Nanobody design against the molybdopterin synthase sulfur carrier subunit

The target is the molybdopterin synthase sulfur carrier subunit from an Acidiferrobacteraceae bacterium.

Target sequence: MDLKIKLVGRLKEYWNDGSSVEVTEGATVLDVLKQLNIPDEEAGMVAINDESVPRKERGIVKVVPGDSMTILPMVHGG

Starting nanobody, numbered sequentially along the chain: QVQLQESGGGLVQAGGSLRLSCAASGSISNNDAMGWYRQAPGKQREFVAISLEGKLFYAGSVKGRFTISRDNAKNTVYLQMNSLEPEDTAVYYCNVIQGYGVYWGQGTQVTVSA

The two are predicted to dock like this:
């Protein structure tokens, strides 16, 4: 299945092979991060469509056909 | 280089509302992520809401109560905070992610009393 991907900021250094990635049916958010070679701690916010996925739920929430995933880098205060 | 100025924080009673504003200097495009994080005393800074490419994203704890909006002509992002609760008490920081740059405002204090 194809998953639309938007990587923001420095995360583009981990993966830049277009705007979508083919993932195994039943993949979790965490599985997708692993496939993109993005360490979980480097993903500050992950959203499926327009809803953020809590970090504790990344290993549980699954992606489905037609989903978009947006990933912001981990950002630290000043 | 981007400079950010927040305003609109203050003291409000539980159930009340506040509207935060953040004006950016410099060149900001719709493709740049612009939004809000917050930090309560003794806690890590956490995501609240962001506007990116015409789409709006929310933390689950604020969805339905907070509304982010963006005026690209003014390089300004807003956060309308309704149904405020004491746990919303924090310093709210404006954030821009532009290319590899990460920019922060100085923060505005929001205090929600019971």
């Amino acid at each position: 299945m194809d998953l639309k991907i938007k990587l923001v900021g420095r995360l583009k250094e981990y993966w830049n092979d277009g705007s979508s990635v083919e993932v195994t049916e039943g993949a979790t958010v965490l599985d997708v991060l692993k496939q993109l070679n993005i360490p979980d701690e480097e993903a500050g916010m992950v959203a499926i469509n327009d809803e953020s996925v809590p970090r504790k739920e990344r290993g549980i929430v699954k992606v489905v056909p037609g989903d978009s995933m947006t990933i912001l880098p981990m950002v630290h205060g000043g | 280089q981007v400079q950010l100025q927040e305003s609109g924080g203050g003291l409000v009673q539980a159930g009340g509302s506040l509207r935060l504003s953040c004006a950016a200097s410099g060149s900001i495009s719709n493709n740049d992520a612009m939004g809000w994080y917050r930090q309560a005393p003794g806690k890590q800074r956490e995501f609240v809401a962001i506007s990116l490419e015409g789409k709006l994203f929310y933390a689950g704890s604020v969805k339905g109560r907070f509304t982010i909006s963006r005026d690209n002509a003014k390089n300004t992002v807003y956060l309308q905070m309704n149904s405020l609760e004491p746990e919303d008490t924090a310093v709210y920081y404006c954030n821009v992610i532009q290319g590899y740059g990460v920019y922060w405002g100085q923060g505005t204090q929001v205090t929600v009393s019971a």

All structures and binding outcomes here are predictions from computed models, not measurements.

1. The first mutant carries Y100G, and the predicted effect is negative. In the baseline, which is the best design so far, Tyr100 of the nanobody's CDR3 lies against the target's Gly9, Arg10 and Glu13 and hydrogen-bonds to Glu13. Glycine has no side chain and keeps none of these contacts. Nanobody Leu52 gains a contact with target Lys6, apparently too little to compensate.

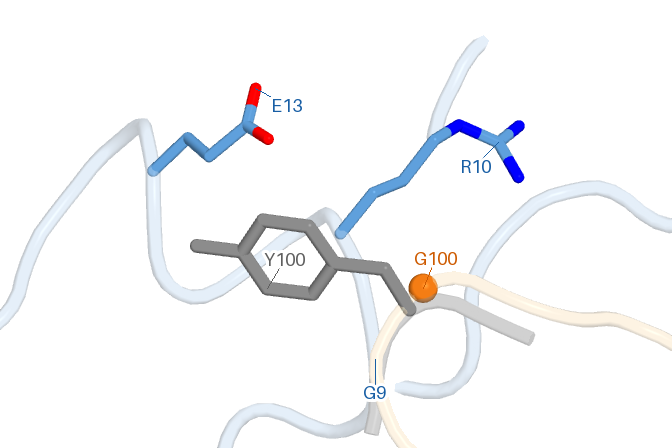
Y100G near target Gly9, Arg10 and Glu13, with the old side chain in gray, the new residue in orange and the target's residues in blue. These views use one predicted model apiece and draw its polar contacts as dashes; the text counts only contacts that most of the models share.

2. F57Y is predicted to impair binding. Phe57 in CDR2 rests on the target's Ala47, Asp50 and Thr70. Tyrosine keeps all three contacts and adds a hydrogen bond to Thr70, so the contacts alone do not explain the loss. The hydroxyl may pay more for leaving water than it recovers from the new bond.

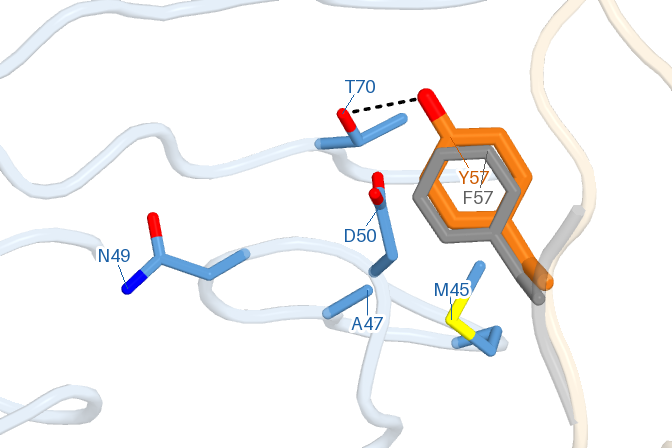
F57Y among target Met45, Ala47, Asn49, Asp50 and Thr70.

3. With F57Q, the predicted effect is strongly negative. The mutant has no reliably modelled position on the target, so its contacts cannot be read. Glutamine replaces a broad nonpolar ring with a flexible amide, which suggests that hydrophobic packing over target Ala47 and Thr70 helps to anchor the nanobody.

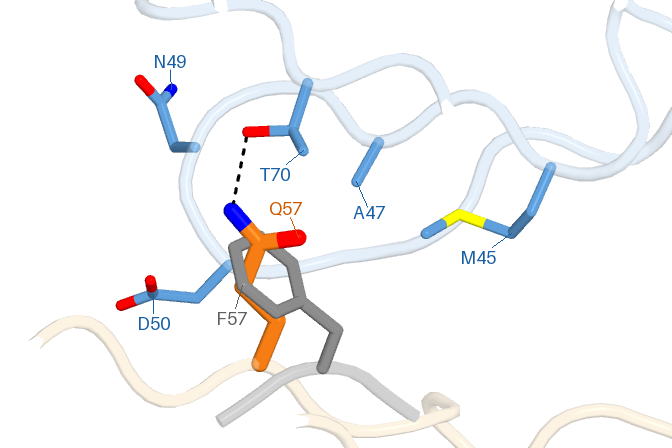
F57Q with target Met45, Ala47, Asn49, Asp50 and Thr70.

4. N30D, N31S, A33V and L56K together leave predicted binding essentially unchanged, and the baseline stays. CDR1 positions 30 and 31 make no lasting contact before or after. Val33 packs against target Val8, which alanine only grazes, while Lys56 in CDR2 gives up leucine's faint contact with target Asp50. Elsewhere, nanobody Leu52 gains target Lys6 and nanobody Tyr100 loses its hydrogen bond to target Glu13. These small gains and losses may cancel.

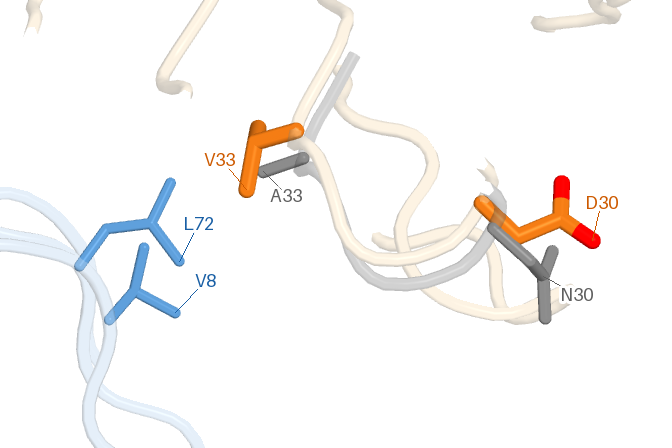
A33V and N30D, shown with target Val8 and Leu72.

5. The combination of A33V, F57Y, Y100D and V102H is predicted to impair binding severely. Asp100 loses the tyrosine's contacts and puts a negative charge near target Glu13, where repulsion is likely. Also in CDR3, His102 contacts target Pro73 in place of the Val75 that valine reaches. Val33 only brushes target Val8 and Leu72, and Tyr57 again bonds to target Thr70. F57Y is already unfavorable alone and the charge clash plausibly adds to it, but the shares cannot be separated.

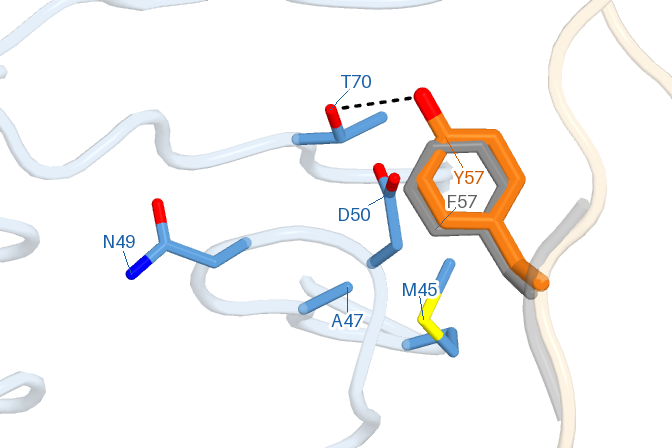
F57Y beside target Met45, Ala47, Asn49, Asp50 and Thr70.

6. For F57Q, Y58F, A59P and Y100K, the predicted effect is negative. Gln57 touches and hydrogen-bonds to target Asp50 but loses Ala47 and Thr70. The hydrogen bonds between nanobody Tyr58 and target Ser52, one of them backbone to backbone, disappear: Phe58 only skims target Asp50, and Pro59 loses alanine's light touch on Ser52. Proline may distort this stretch of CDR2. Lys100 forms a salt bridge with target Glu13 but no longer covers Gly9 or Arg10. That bridge could be one reason this mutant fares less badly than F57Q alone.

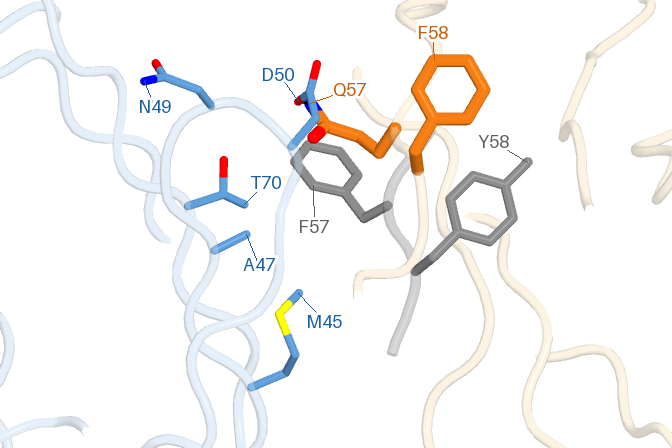
F57Q and Y58F near target Met45, Ala47, Asp50 and Thr70.

7. F57N has a large negative predicted effect. The model finds no dependable arrangement of the complex once asparagine replaces the ring that lies on target Ala47, Asp50 and Thr70. Asparagine is shorter than glutamine and similarly polar, and the matching result supports a need for nonpolar surface at nanobody position 57.

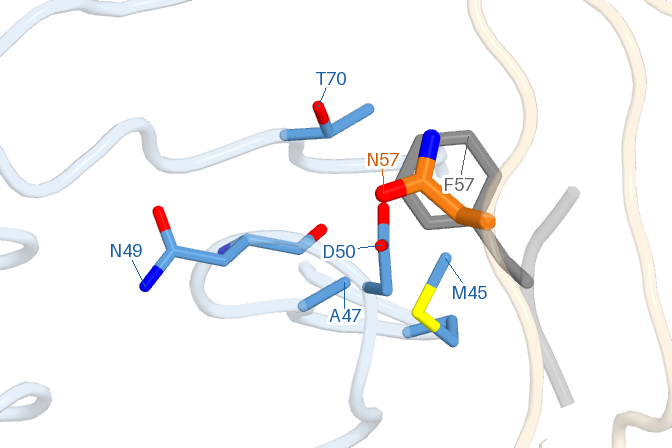
F57N with target Met45, Ala47, Asn49, Asp50 and Thr70.

8. K55H with Y100I is predicted to improve binding, and this mutant becomes the baseline. Lys55 in CDR2 has no stable partner, whereas His55 packs against the target's loop residue Asp50 and hydrogen-bonds to it. Ile100 only grazes target Arg10 and Glu13, giving up the tyrosine's hydrogen bond, and nanobody Leu52 settles on target Lys6. The histidine contact is an appealing explanation, since a compact ring can present a hydrogen-bond donor to a carboxylate, but this mutant does not separate the two mutations.

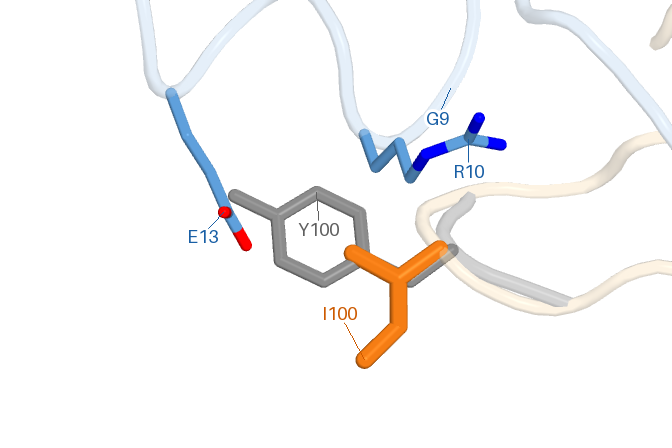
Y100I next to target Gly9, Arg10 and Glu13.

9. L52V, E53G, H55R and F57Y, all in CDR2, are predicted to impair binding sharply. The shorter Val52 only just reaches target Lys6 and Val8, and Gly53 removes the glutamate's salt bridge to Lys6, so both holds on that lysine are weakened or gone. Arg55 replaces histidine's contacts with a salt bridge to target Asp50. Tyr57 keeps the phenylalanine's contacts, which in this baseline include target Met45, and bonds to Thr70. The new polar interactions do not appear to make up for the losses.

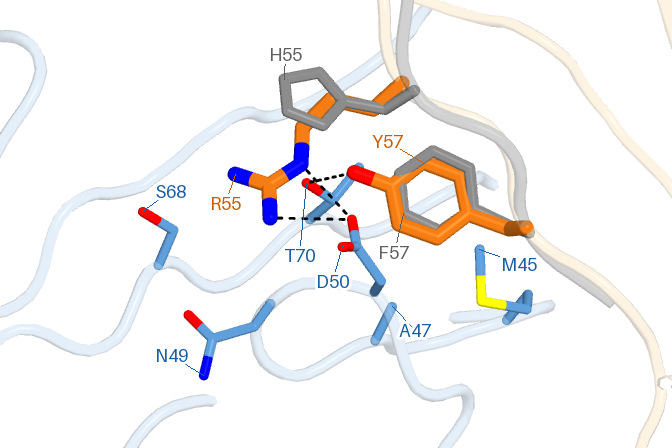
F57Y and H55R near target Met45, Ala47, Asp50, Ser68 and Thr70.

10. H55K with F57M makes little predicted difference, so the baseline is retained. Lys55 still lies against target Asp50, but it hydrogen-bonds to target Ser68 instead. Met57 covers target Ala47, Asp50 and Thr70 and lacks the phenylalanine's contact with Met45. Either both mutations are close to neutral or their effects offset each other.

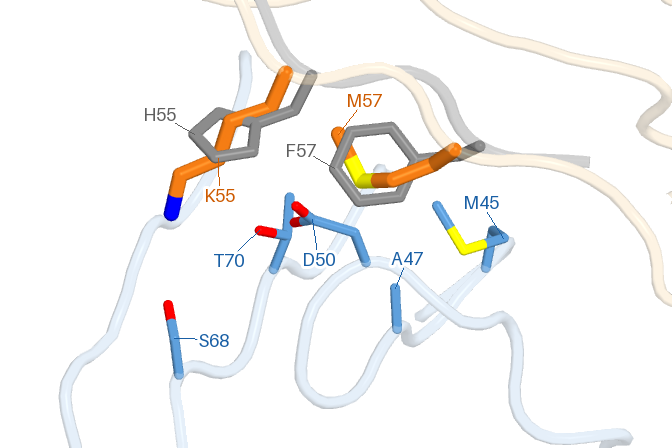
F57M and H55K with target Met45, Ala47, Asp50, Ser68 and Thr70.

11. The predicted effect of A33V with G99L is negative. Val33 packs on target Val8. Leu99 in CDR3 skims target Gly9 and Arg10, as glycine does, and adds only a faint contact with Lys12. Nanobody Ile97 and Trp104 gain packing on target Val75 and His76, respectively, so lost contacts do not explain the result. CDR3 may depend on glycine's backbone flexibility, although neither mutation is tested alone.

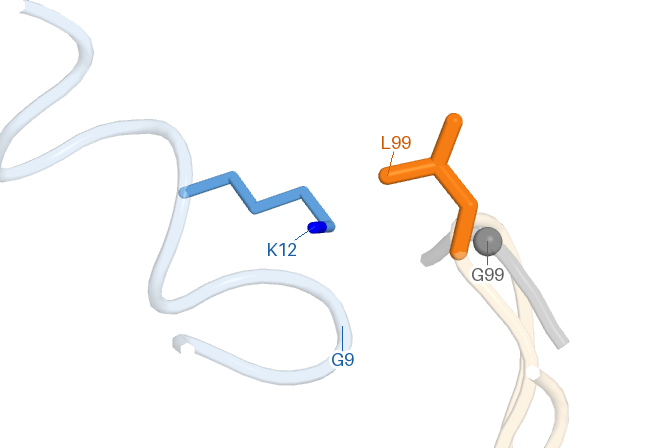
G99L near target Gly9 and Lys12.

12. A33S, L56T, F57Y and I97R are together predicted to impair binding greatly. No trustworthy model of the complex emerges. In the baseline, Ile97 of CDR3 sits on the target's nonpolar Val8 and Pro73, a site likely to suit charged arginine poorly. The mutant also carries the unfavorable Tyr57, while Ser33 and Thr56 replace residues that only lightly touch target Val8 and Asp50. No single mutation can be assigned the loss.

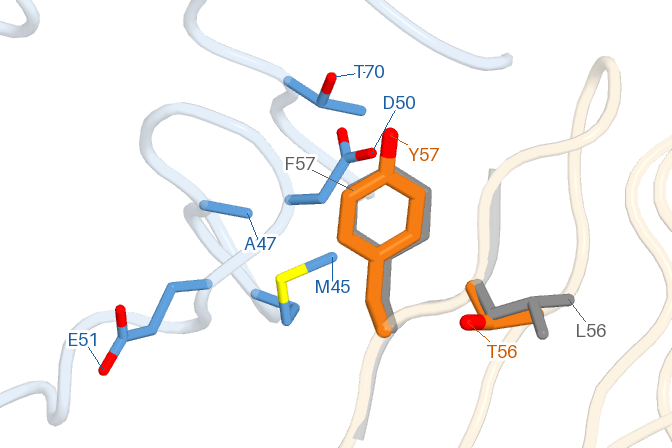
F57Y and L56T overlaid on the baseline's pose, with target Met45, Ala47, Asp50, Glu51 and Thr70.

13. F57M alone is predicted to improve binding and is carried into the new baseline. Met57 contacts the same target residues as phenylalanine: Met45, Ala47, Asp50 and Thr70. The gain may come from a flexible nonpolar chain fitting this surface more closely than a rigid ring. This mutant differs from mutant 10 only in having His55 rather than Lys55, so the comparison also favors histidine there.

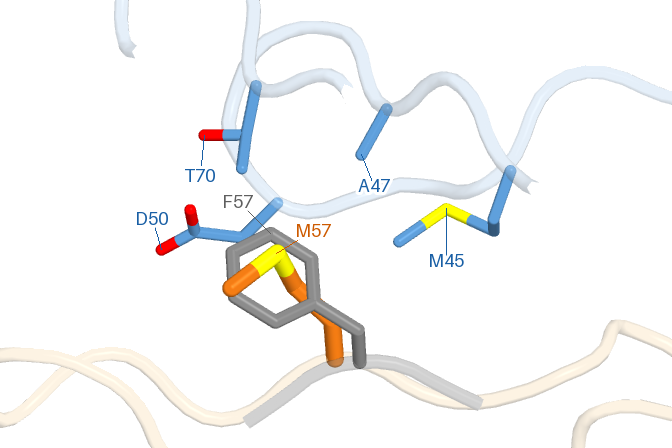
F57M against target Met45, Ala47, Asp50 and Thr70.

14. With L52V, H55R, M57Y and V102N, the predicted effect is strongly negative. Val52 loses target Lys6, and Arg55 only brushes target Asp50, without histidine's hydrogen bond. Tyr57 bonds to target Thr70 but also lets go of Asp50. Asn102 trades packing on target Val75 for a slight contact with Pro73, and the nanobody's framework Arg45 loses target Gly77. The interface loosens at both CDR2 and the target's tail, which probably accounts for the size of the loss.

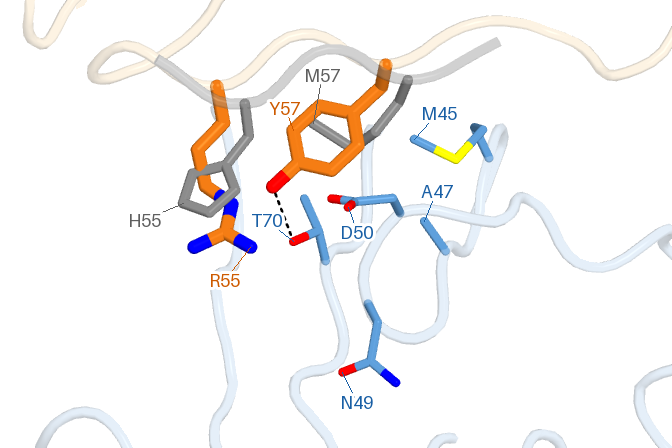
M57Y and H55R among target Met45, Ala47, Asn49, Asp50 and Thr70.

15. A33K, L56G, M57F and Y58E are predicted to impair binding heavily. The mutant cannot be placed on the target with confidence, so any explanation rests on the baseline. Lys33 brings a long, charged chain near target Val8. Glu58 replaces the tyrosine that bonds to target Ser52 and adds an acid near target Asp50 and Glu51. Gly56 may loosen CDR2, and Phe57 undoes the gain from methionine. Because phenylalanine is tolerated in earlier baselines, the other mutations probably contribute much of the loss.

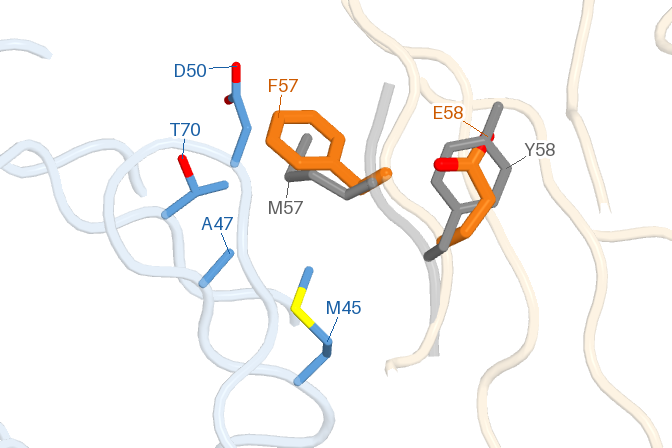
M57F and Y58E with target Met45, Ala47, Asp50 and Thr70.

16. For N30S, L56T, I97M and V102A, the predicted effect is positive, and the mutant becomes the baseline. Met97 keeps isoleucine's contacts with target Val8 and Pro73 and extends to Gly9. Ala102 gives up target Val75, which the nanobody's framework Tyr37 and Trp104 still cover. Ser30, like the asparagine it replaces, stays out of the interface, and Thr56 keeps a marginal contact with target Asp50. The longer nonpolar reach of Met97 is a plausible source of the gain, but it is not tested separately.

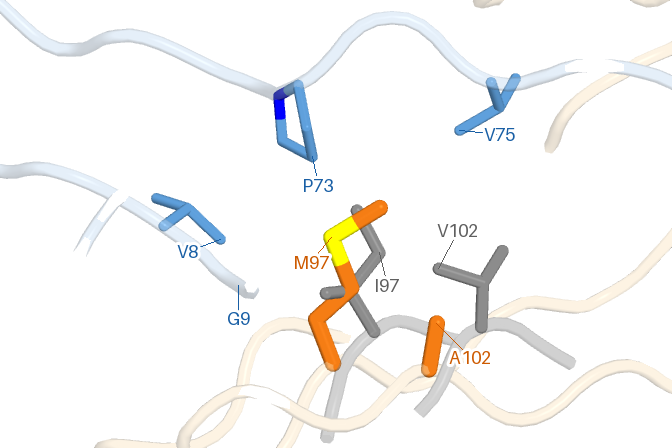
I97M and V102A near target Val8, Gly9, Pro73 and Val75.

Mutant 16 is the best design overall, with a confidently modelled interface and much better predicted binding than the starting nanobody. It carries N30S, K55H, L56T, F57M, I97M, Y100I and V102A.

Final sequence: QVQLQESGGGLVQAGGSLRLSCAASGSISSNDAMGWYRQAPGKQREFVAISLEGHTMYAGSVKGRFTISRDNAKNTVYLQMNSLEPEDTAVYYCNVMQGIGAYWGQGTQVTVSA

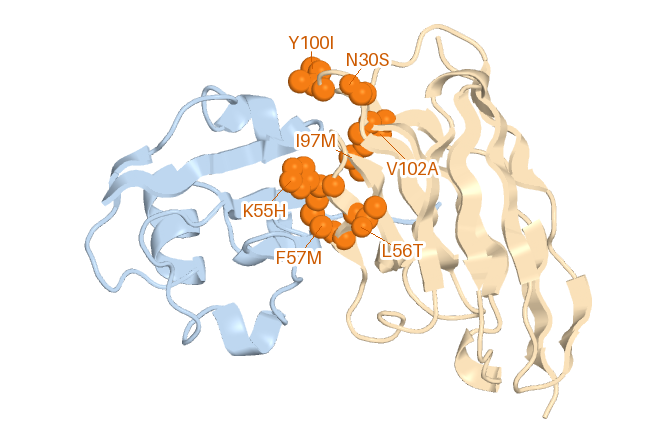
The final complex, with the target in pale blue, the nanobody in pale orange and the side chains that differ from the start as orange spheres.

The predictions favor a binder that covers the target's exposed strand residues with nonpolar side chains. The clearest case is nanobody position 57, over target Met45, Ala47 and Thr70, where methionine does best, phenylalanine is acceptable, tyrosine is worse, and glutamine or asparagine alone is very damaging. Position 97, over target Val8 and Pro73, takes isoleucine or methionine. Nanobody Phe47 and Ile50 cover target Leu72, while Tyr37, Trp104 and Arg45 hold the target's tail at Val75 and Gly77, though none of these five is varied here.

Around this core, the favored design pairs nanobody His55 with target Asp50, Leu52 and Glu53 with target Lys6, Tyr58 with target Ser52, and Lys63 with target Glu51. Nanobody position 100, facing target Glu13, accommodates tyrosine or isoleucine but fares worse as glycine. Based on mutants with several changes, it also seems best to avoid an acid at 58 or 100, a positive charge at 33 or 97, and shorter side chains at 52 and 53. An added hydrogen bond or salt bridge does not by itself improve predicted binding, particularly when it comes at the cost of nonpolar packing.